# Nanobody substitutions against a YCII-related domain-containing protein

The target was a YCII-related domain-containing protein from Flavobacteriaceae: MFIINFNFVKPIEEVNRFTEDHRNYISEQYNTGKFIIGGPKSPRTGGIVIANCDSKEEVYEILDKDPLIQKEVAEYSIIEFTPVMSTTDLNHYHQ

The starting nanobody, numbered sequentially along its chain, was: EVQLVESGGGLVKPGGSLRLSCAASGRTISDYNMAWFRQAPGKEREFVSAIRITGFTLYADSVKGRFTISRDNAKNSLYLQMNSLRAEDTAVYYCAANNGYKMLRNEGDYEYWGQGTLVTVSS

Predicted structure:
Amino acid sequence: MFIINFNFVKPIEEVNRFTEDHRNYISEQYNTGKFIIGGPKSPRTGGIVIANCDSKEEVYEILDKDPLIQKEVAEYSIIEFTPVMSTTDLNHYHQ
Amino acid sequence: EVQLVESGGGLVKPGGSLRLSCAASGRTISDYNMAWFRQAPGKEREFVSAIRITGFTLYADSVKGRFTISRDNAKNSLYLQMNSLRAEDTAVYYCAANNGYKMLRNEGDYEYWGQGTLVTVSS
């Protein structure tokens, strides 16, 4: 399981030009179950997403097609972790 | 441990071309993000280009459209094709690698570095 950390690398005005396309792309990843939960950081310097992908390579393949990444207005790093505790409705992610 | 050795630097006239190579040993580069950085005399080392393990490429604005990064996993090598060279491209060029969990643009995210190869663009 992965934590995805997005950081903006351009002013928010330039990032906002691609936000609708980004939201549409990200929505597809929630619909497939690859992304679990996410949202903008506070303050809005980027975003966080928790992903249930099979590998870091799958994470890269998904993220490198994101409009924010393609337009070079954001970059990302990832953290891999093993889910062992959660609320009851998320128990099926446990390993 | 990954060891990286750059080659292909030299003297070239403005508008000319060079191809840099980075031979890796110890580990296969297929497991690493790879990058080129450069350092001109008296300046800080700066990002030039990166390629992710998936083949996603990234370029500094100053080199876009002129430089092309590529990798050959069978030869365990990274390349930088440099076209339309300018005097401002004069620098020592470094090959670097990270473990694939890090961002691409920041030199502090790279664990492995070559010794560098000098590129001089001069009339």

All structures and binding outcomes were computed rather than measured.

## Y to L at position 101

In the binder's CDR3, Y101 lay against target K56 and I78 and hydrogen-bonded to E80, while its backbone bonded to Y60 and I78. Leucine was predicted to reduce binding, so the starting design remained the incumbent. The variant had no reliable pose to explain the loss.

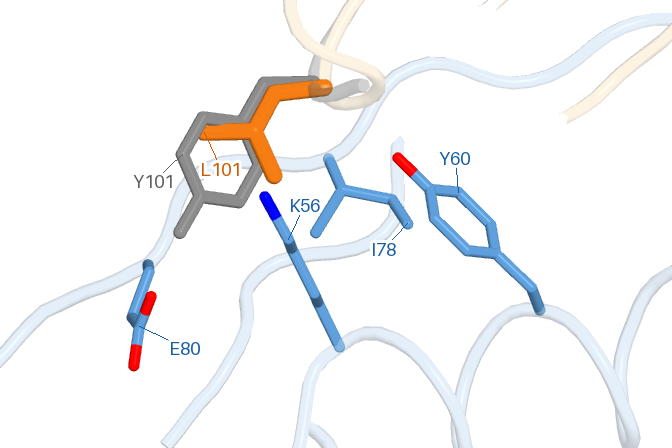
Y to L at position 101, with the old side chain gray, the new one orange and target K56, Y60, I78 and E80 blue. Dashes in these pictures mark polar contacts in a single prediction; a bond that most other predictions lack is treated as absent in the text.

## L to G at position 58

In CDR2, L58 rested on target E72. Glycine made the nanobody bind far better in the prediction and was carried forward. G58 only grazed E72, but the backbone of binder Y59 now hydrogen-bonded to that glutamate. Binder R52 gained a bond to the target's Y76 backbone, and binder M103 reached target N5.

Removing bulk probably let the binder settle closer. Binder D61 also lost its unfavorable proximity to target E72. These gains apparently outweighed the lost salt bridges from binder R52 and R105 to target D64 and E75, respectively.

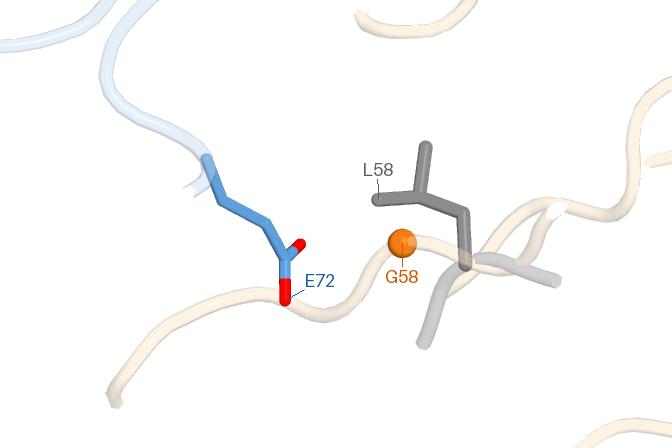
L to G at position 58, beside target E72.

## F to L at position 56

Binder F56 contacted target D64 and I69. The variant bearing leucine was predicted to engage the target more tightly, and became the incumbent. L56 kept only the D64 contact, and binder T54 now touched D64 too. The smaller side chain may have fitted CDR2 better against this helical surface.

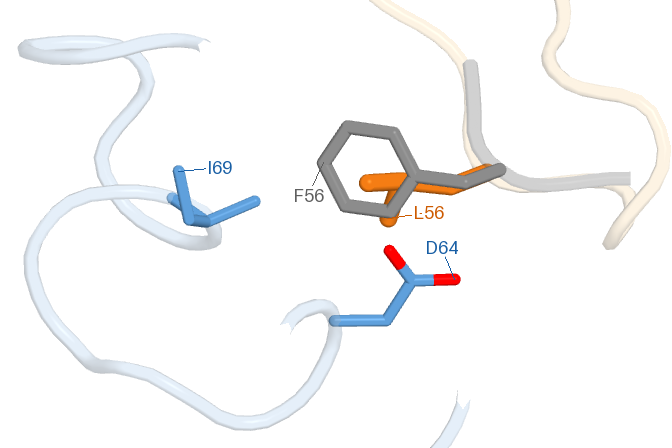
F to L at position 56, with target D64 and I69.

## I to T at position 53 and L to V at position 104

Binder I53 leaned on target Y60, and the L104 backbone hydrogen-bonded to target E75. Together the substitutions improved predicted binding, and both were kept. T53 scarcely met Y60, V104 retained the backbone bond, and binder M103 added contact with target F6. Better seating of M103 may have helped, but neither substitution could be credited alone.

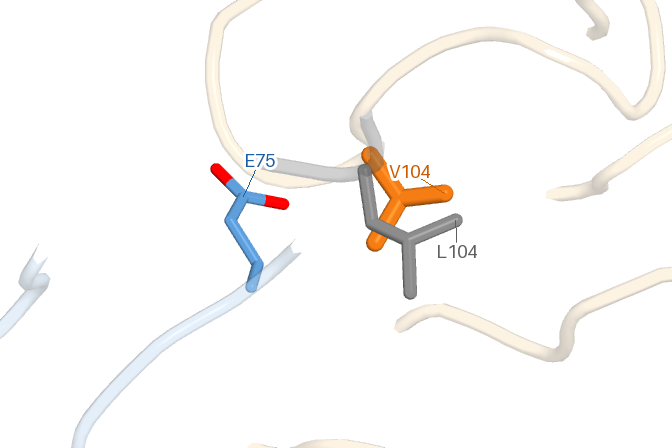
L to V at position 104, beside target E75.

## Y to N at position 101

Binder Y101 still touched target K56 and I78 and hydrogen-bonded to E80. With asparagine, predicted affinity was roughly preserved, and the incumbent stayed. N101 lost K56 and E80, but touched I78 and made backbone bonds to target I78 and Y60. The ring thus seemed dispensable. Since leucine had fared worse, polarity or backbone geometry may have mattered more than size.

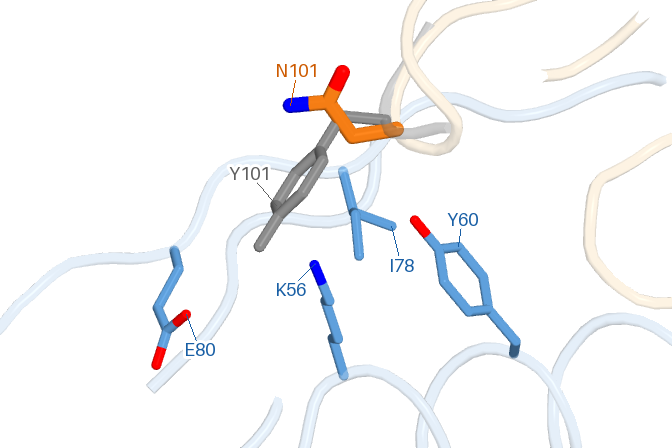
Y to N at position 101, with target K56, Y60, I78 and E80.

## M to T at position 103

Binder M103 spanned target N5, F6, N7, E75, Y76 and S77. The predicted call for threonine was reduced binding, and methionine stayed. T103 touched only E75 and S77, its short, branched side chain probably unable to reach across both target strands.

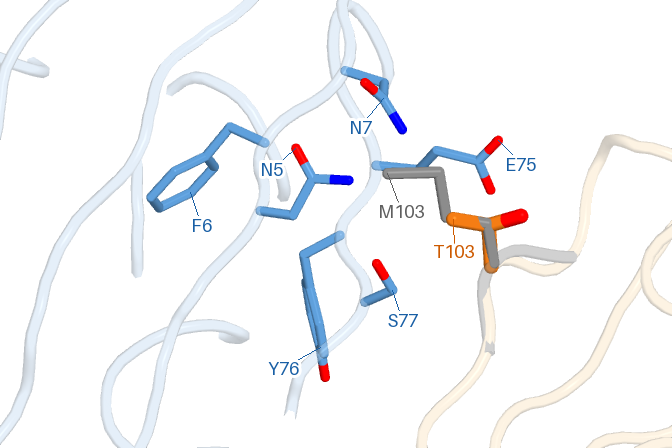
M to T at position 103, with target N5 to N7 and E75 to S77.

## G to S at position 58 and M to T at position 103

Binder G58 skimmed target E72, while M103 bridged the two strands. The pair made the nanobody bind worse in the prediction and was dropped. S58 remained marginal to E72, and T103 again met only target E75 and S77. Threonine alone had cost similarly, leaving no clear effect of serine.

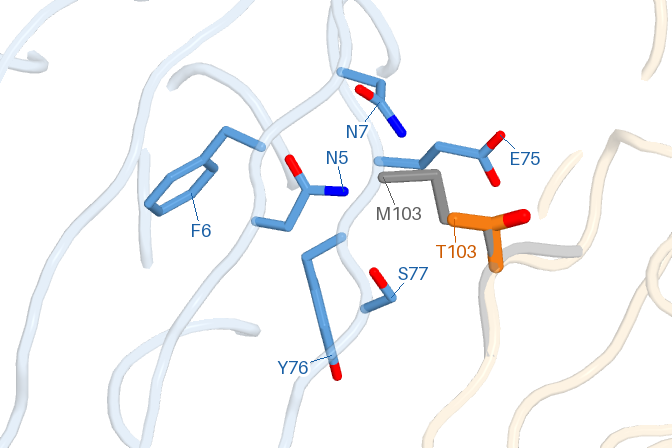
The M to T substitution at position 103, against target N5 to N7 and E75 to S77.

## G to E at position 58

Binder G58 sat just within reach of target E72. The glutamate variant was predicted to engage far less tightly than the incumbent. It could not be placed reliably, but glutamate plausibly brought both crowding and charge repulsion near target E72 and E75.

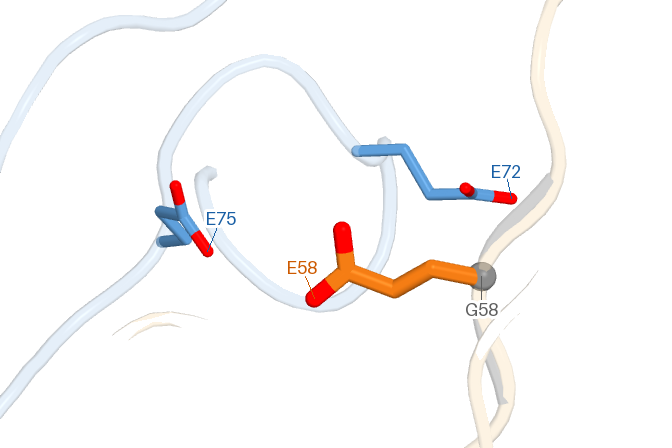
G to E at position 58, laid onto the incumbent's pose near target E72 and E75.

## T to W at position 54

Binder T54 touched target Y60 and hydrogen-bonded to D64. Tryptophan weakened predicted binding and was not kept. W54 spread over target E57, Y60 and E61 but lost the D64 bond. A large ring on this acidic helix was probably a poor trade for a well-placed hydroxyl.

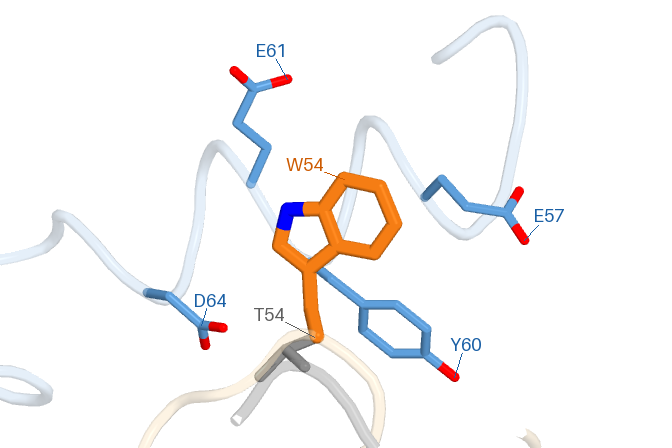
T to W at position 54, with target E57, Y60, E61 and D64.

## R to N at position 105

Binder R105 lay along target V9 and E75, formed a salt bridge with E72, and bonded to E75 through its backbone. With asparagine, predicted affinity fell sharply, so arginine stayed. No dependable pose emerged; a short, neutral amide presumably lacked the reach and charge to pair with E72.

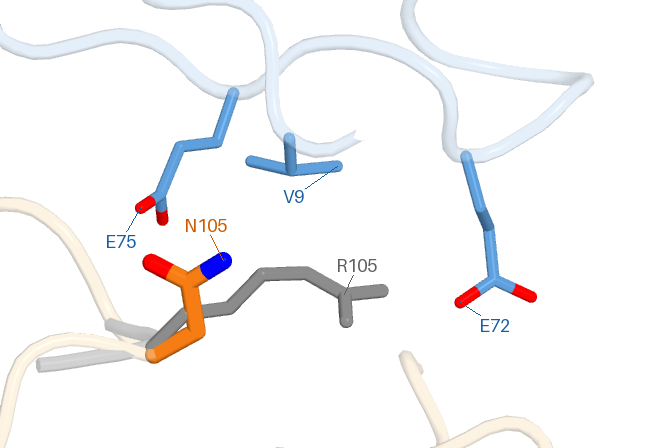
R to N at position 105, laid onto the incumbent's pose near target V9, E72 and E75.

## V to P at position 104

Binder V104 hydrogen-bonded to target E75 through its backbone. The prediction for proline was greatly reduced binding relative to the incumbent. P104 touched E75 without that bond, consistent with proline's lack of an amide hydrogen. Binder G100 also lost its backbone bond to target Y60, and Y101 its packing against target K56 and I78, suggesting a wider disturbance of CDR3.

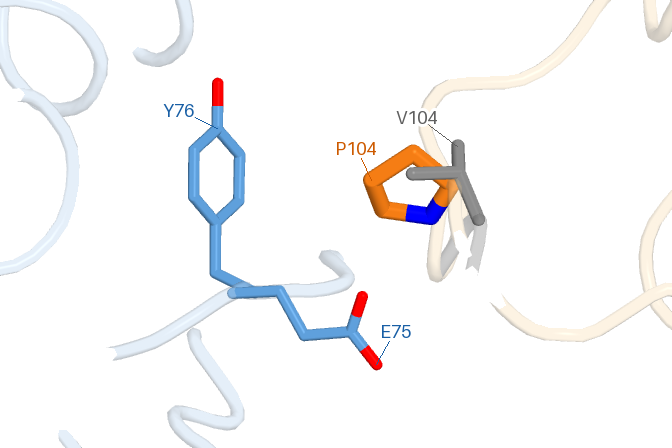
V to P at position 104, with target E75 and Y76.

## V to I at position 104

Binder V104 held target E75 by its main chain. Isoleucine made the nanobody bind about equally well in the prediction, and valine stayed. I104 kept the hydrogen bond, suggesting that the backbone mattered more here than the exact aliphatic side chain.

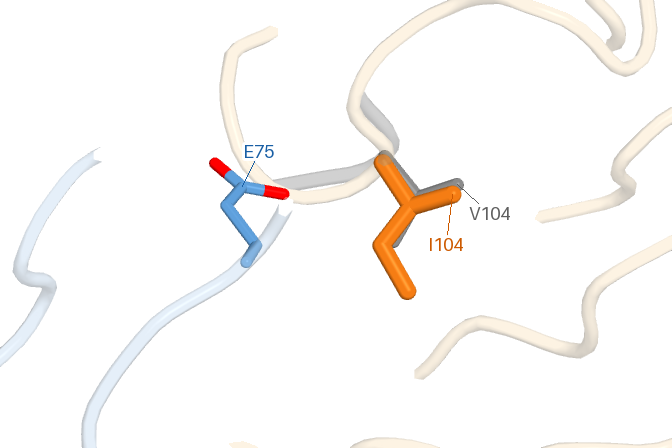
V to I at position 104, beside target E75.

## R to I at position 105

Binder R105 paired with target E72 and contacted V9 and E75. The isoleucine variant was predicted to engage far less tightly than the incumbent. I105 still touched V9 and E75 but lost the salt bridge and backbone bond. Binder R52 traded a hydrogen bond to target Y76 for a salt bridge with E75, and M103 left target N5. Packing alone apparently could not replace arginine's polar interactions.

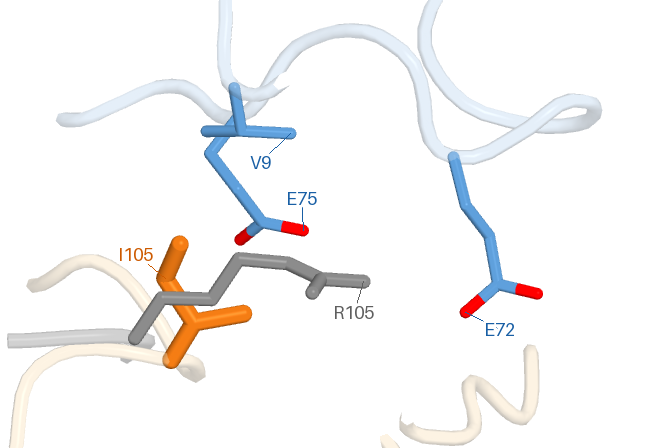
R to I at position 105, with target V9, E72 and E75.

## R to N at position 52

Binder R52 rested against target Y76, hydrogen-bonding to both its side chain and its backbone. Asparagine severely weakened predicted binding and was dropped. The complex was too uncertain to interpret, though asparagine was probably too short to reproduce that grip.

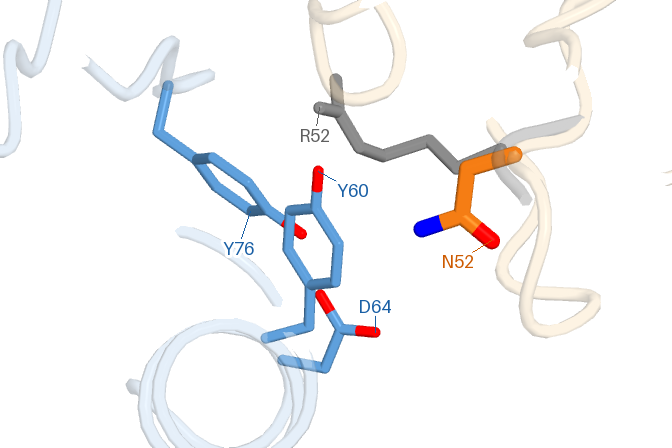
R to N at position 52, laid onto the incumbent's pose near target Y60, D64 and Y76.

## G to F at position 58

Binder G58 made only glancing contact with target E72. Where phenylalanine replaced it, predicted affinity slipped, and glycine stayed. F58 pressed against E72, and binder K64 no longer sat near the like-charged target K10. Despite that relief, bulk again seemed to hinder a close approach, as leucine had.

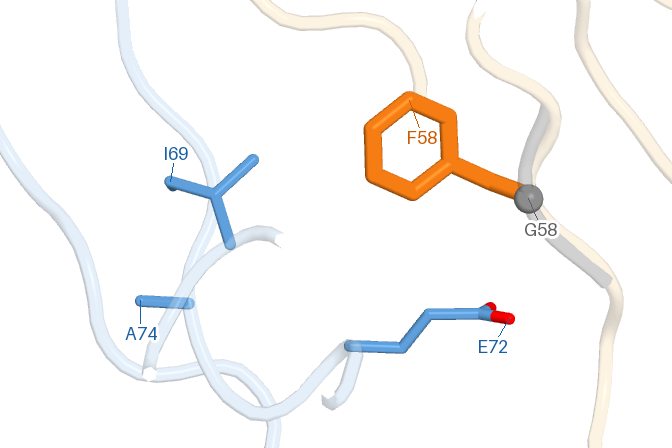
G to F at position 58, with target I69, E72 and A74.

## M to K at position 103

Binder M103 covered target N5 to N7 and E75 to S77. The predicted call for lysine was much weaker binding than the incumbent's. No trustworthy pose resulted. Lysine has comparable length, so the likely cost was burying a charge where neutral methionine had fitted.

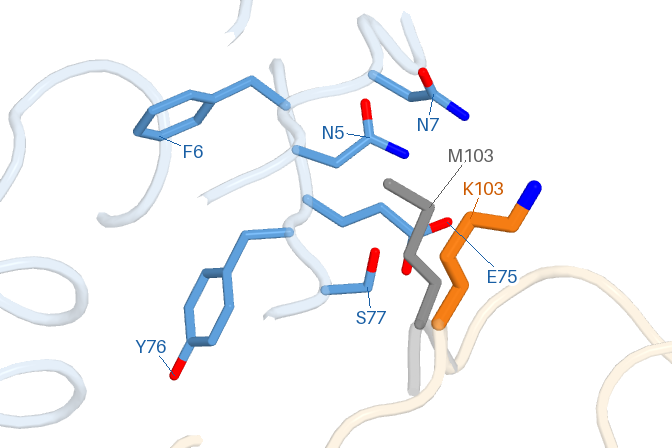
M to K at position 103, laid onto the incumbent's pose near target N5 to N7 and E75 to S77.

## K to G at position 102 and M to T at position 103

Binder K102 brushed target Y76 and S77, beside M103's broad contact with both strands. The pair made the nanobody bind far worse in the prediction, and the incumbent stayed. G102 still brushed those residues, but T103 touched only target E75. Binder V104 and R105 lost their backbone bonds to E75, and R105 left target V9. A salt bridge from binder R52 to target D64 and contact between binder T54 and target E61 did not compensate. The loss exceeded that from threonine alone, suggesting that glycine loosened an already poorly anchored loop.

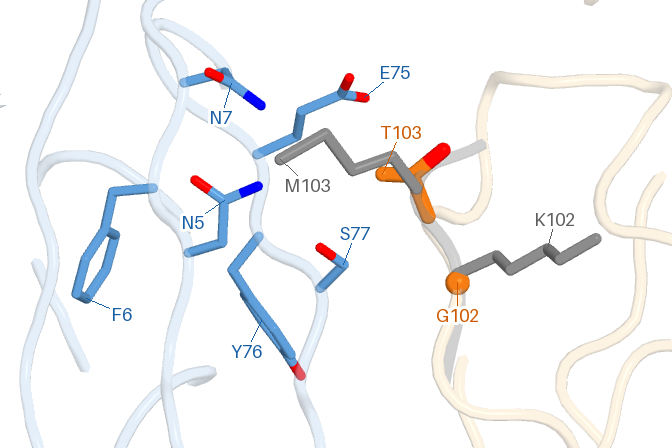
K to G at position 102 and M to T at position 103, with target N5 to N7 and E75 to S77.

## The substitutions carried forward

The best design combined I to T at position 53, F to L at position 56, L to G at position 58 and L to V at position 104. Its interface was modelled with confidence, and its predicted binding was far better than the starting design's.

Its sequence was: EVQLVESGGGLVKPGGSLRLSCAASGRTISDYNMAWFRQAPGKEREFVSAIRTTGLTGYADSVKGRFTISRDNAKNSLYLQMNSLRAEDTAVYYCAANNGYKMVRNEGDYEYWGQGTLVTVSS

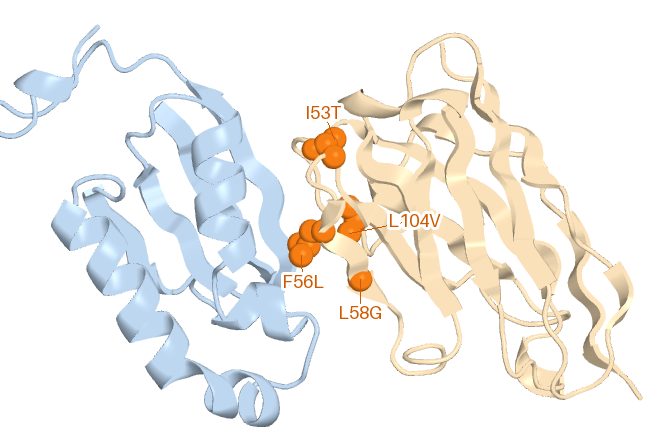
The whole final complex, with the target pale blue, the binder pale orange and side chains differing from the start as orange spheres.

The predictions favored a binder anchored on the target's E75 to I78 strand and neighboring E72. Long side chains carried that interface: arginine at binder position 52 to hydrogen-bond with target Y76, neutral methionine at 103 to span both strands, and arginine at 105 to pair with target E72. Binder position 104 needed its backbone hydrogen bond, which valine and isoleucine both supplied, while 101 accepted tyrosine or asparagine.

Elsewhere in CDR2, the predictions favored smaller residues: glycine at 58, leucine over phenylalanine at 56, and threonine at 54 bonding to target D64. They disfavored bulk at binder positions 54 and 58, negative charge at 58, leucine at 101, a short or charged residue at 103 (the short one especially alongside glycine at 102), proline at 104, and the loss of either arginine.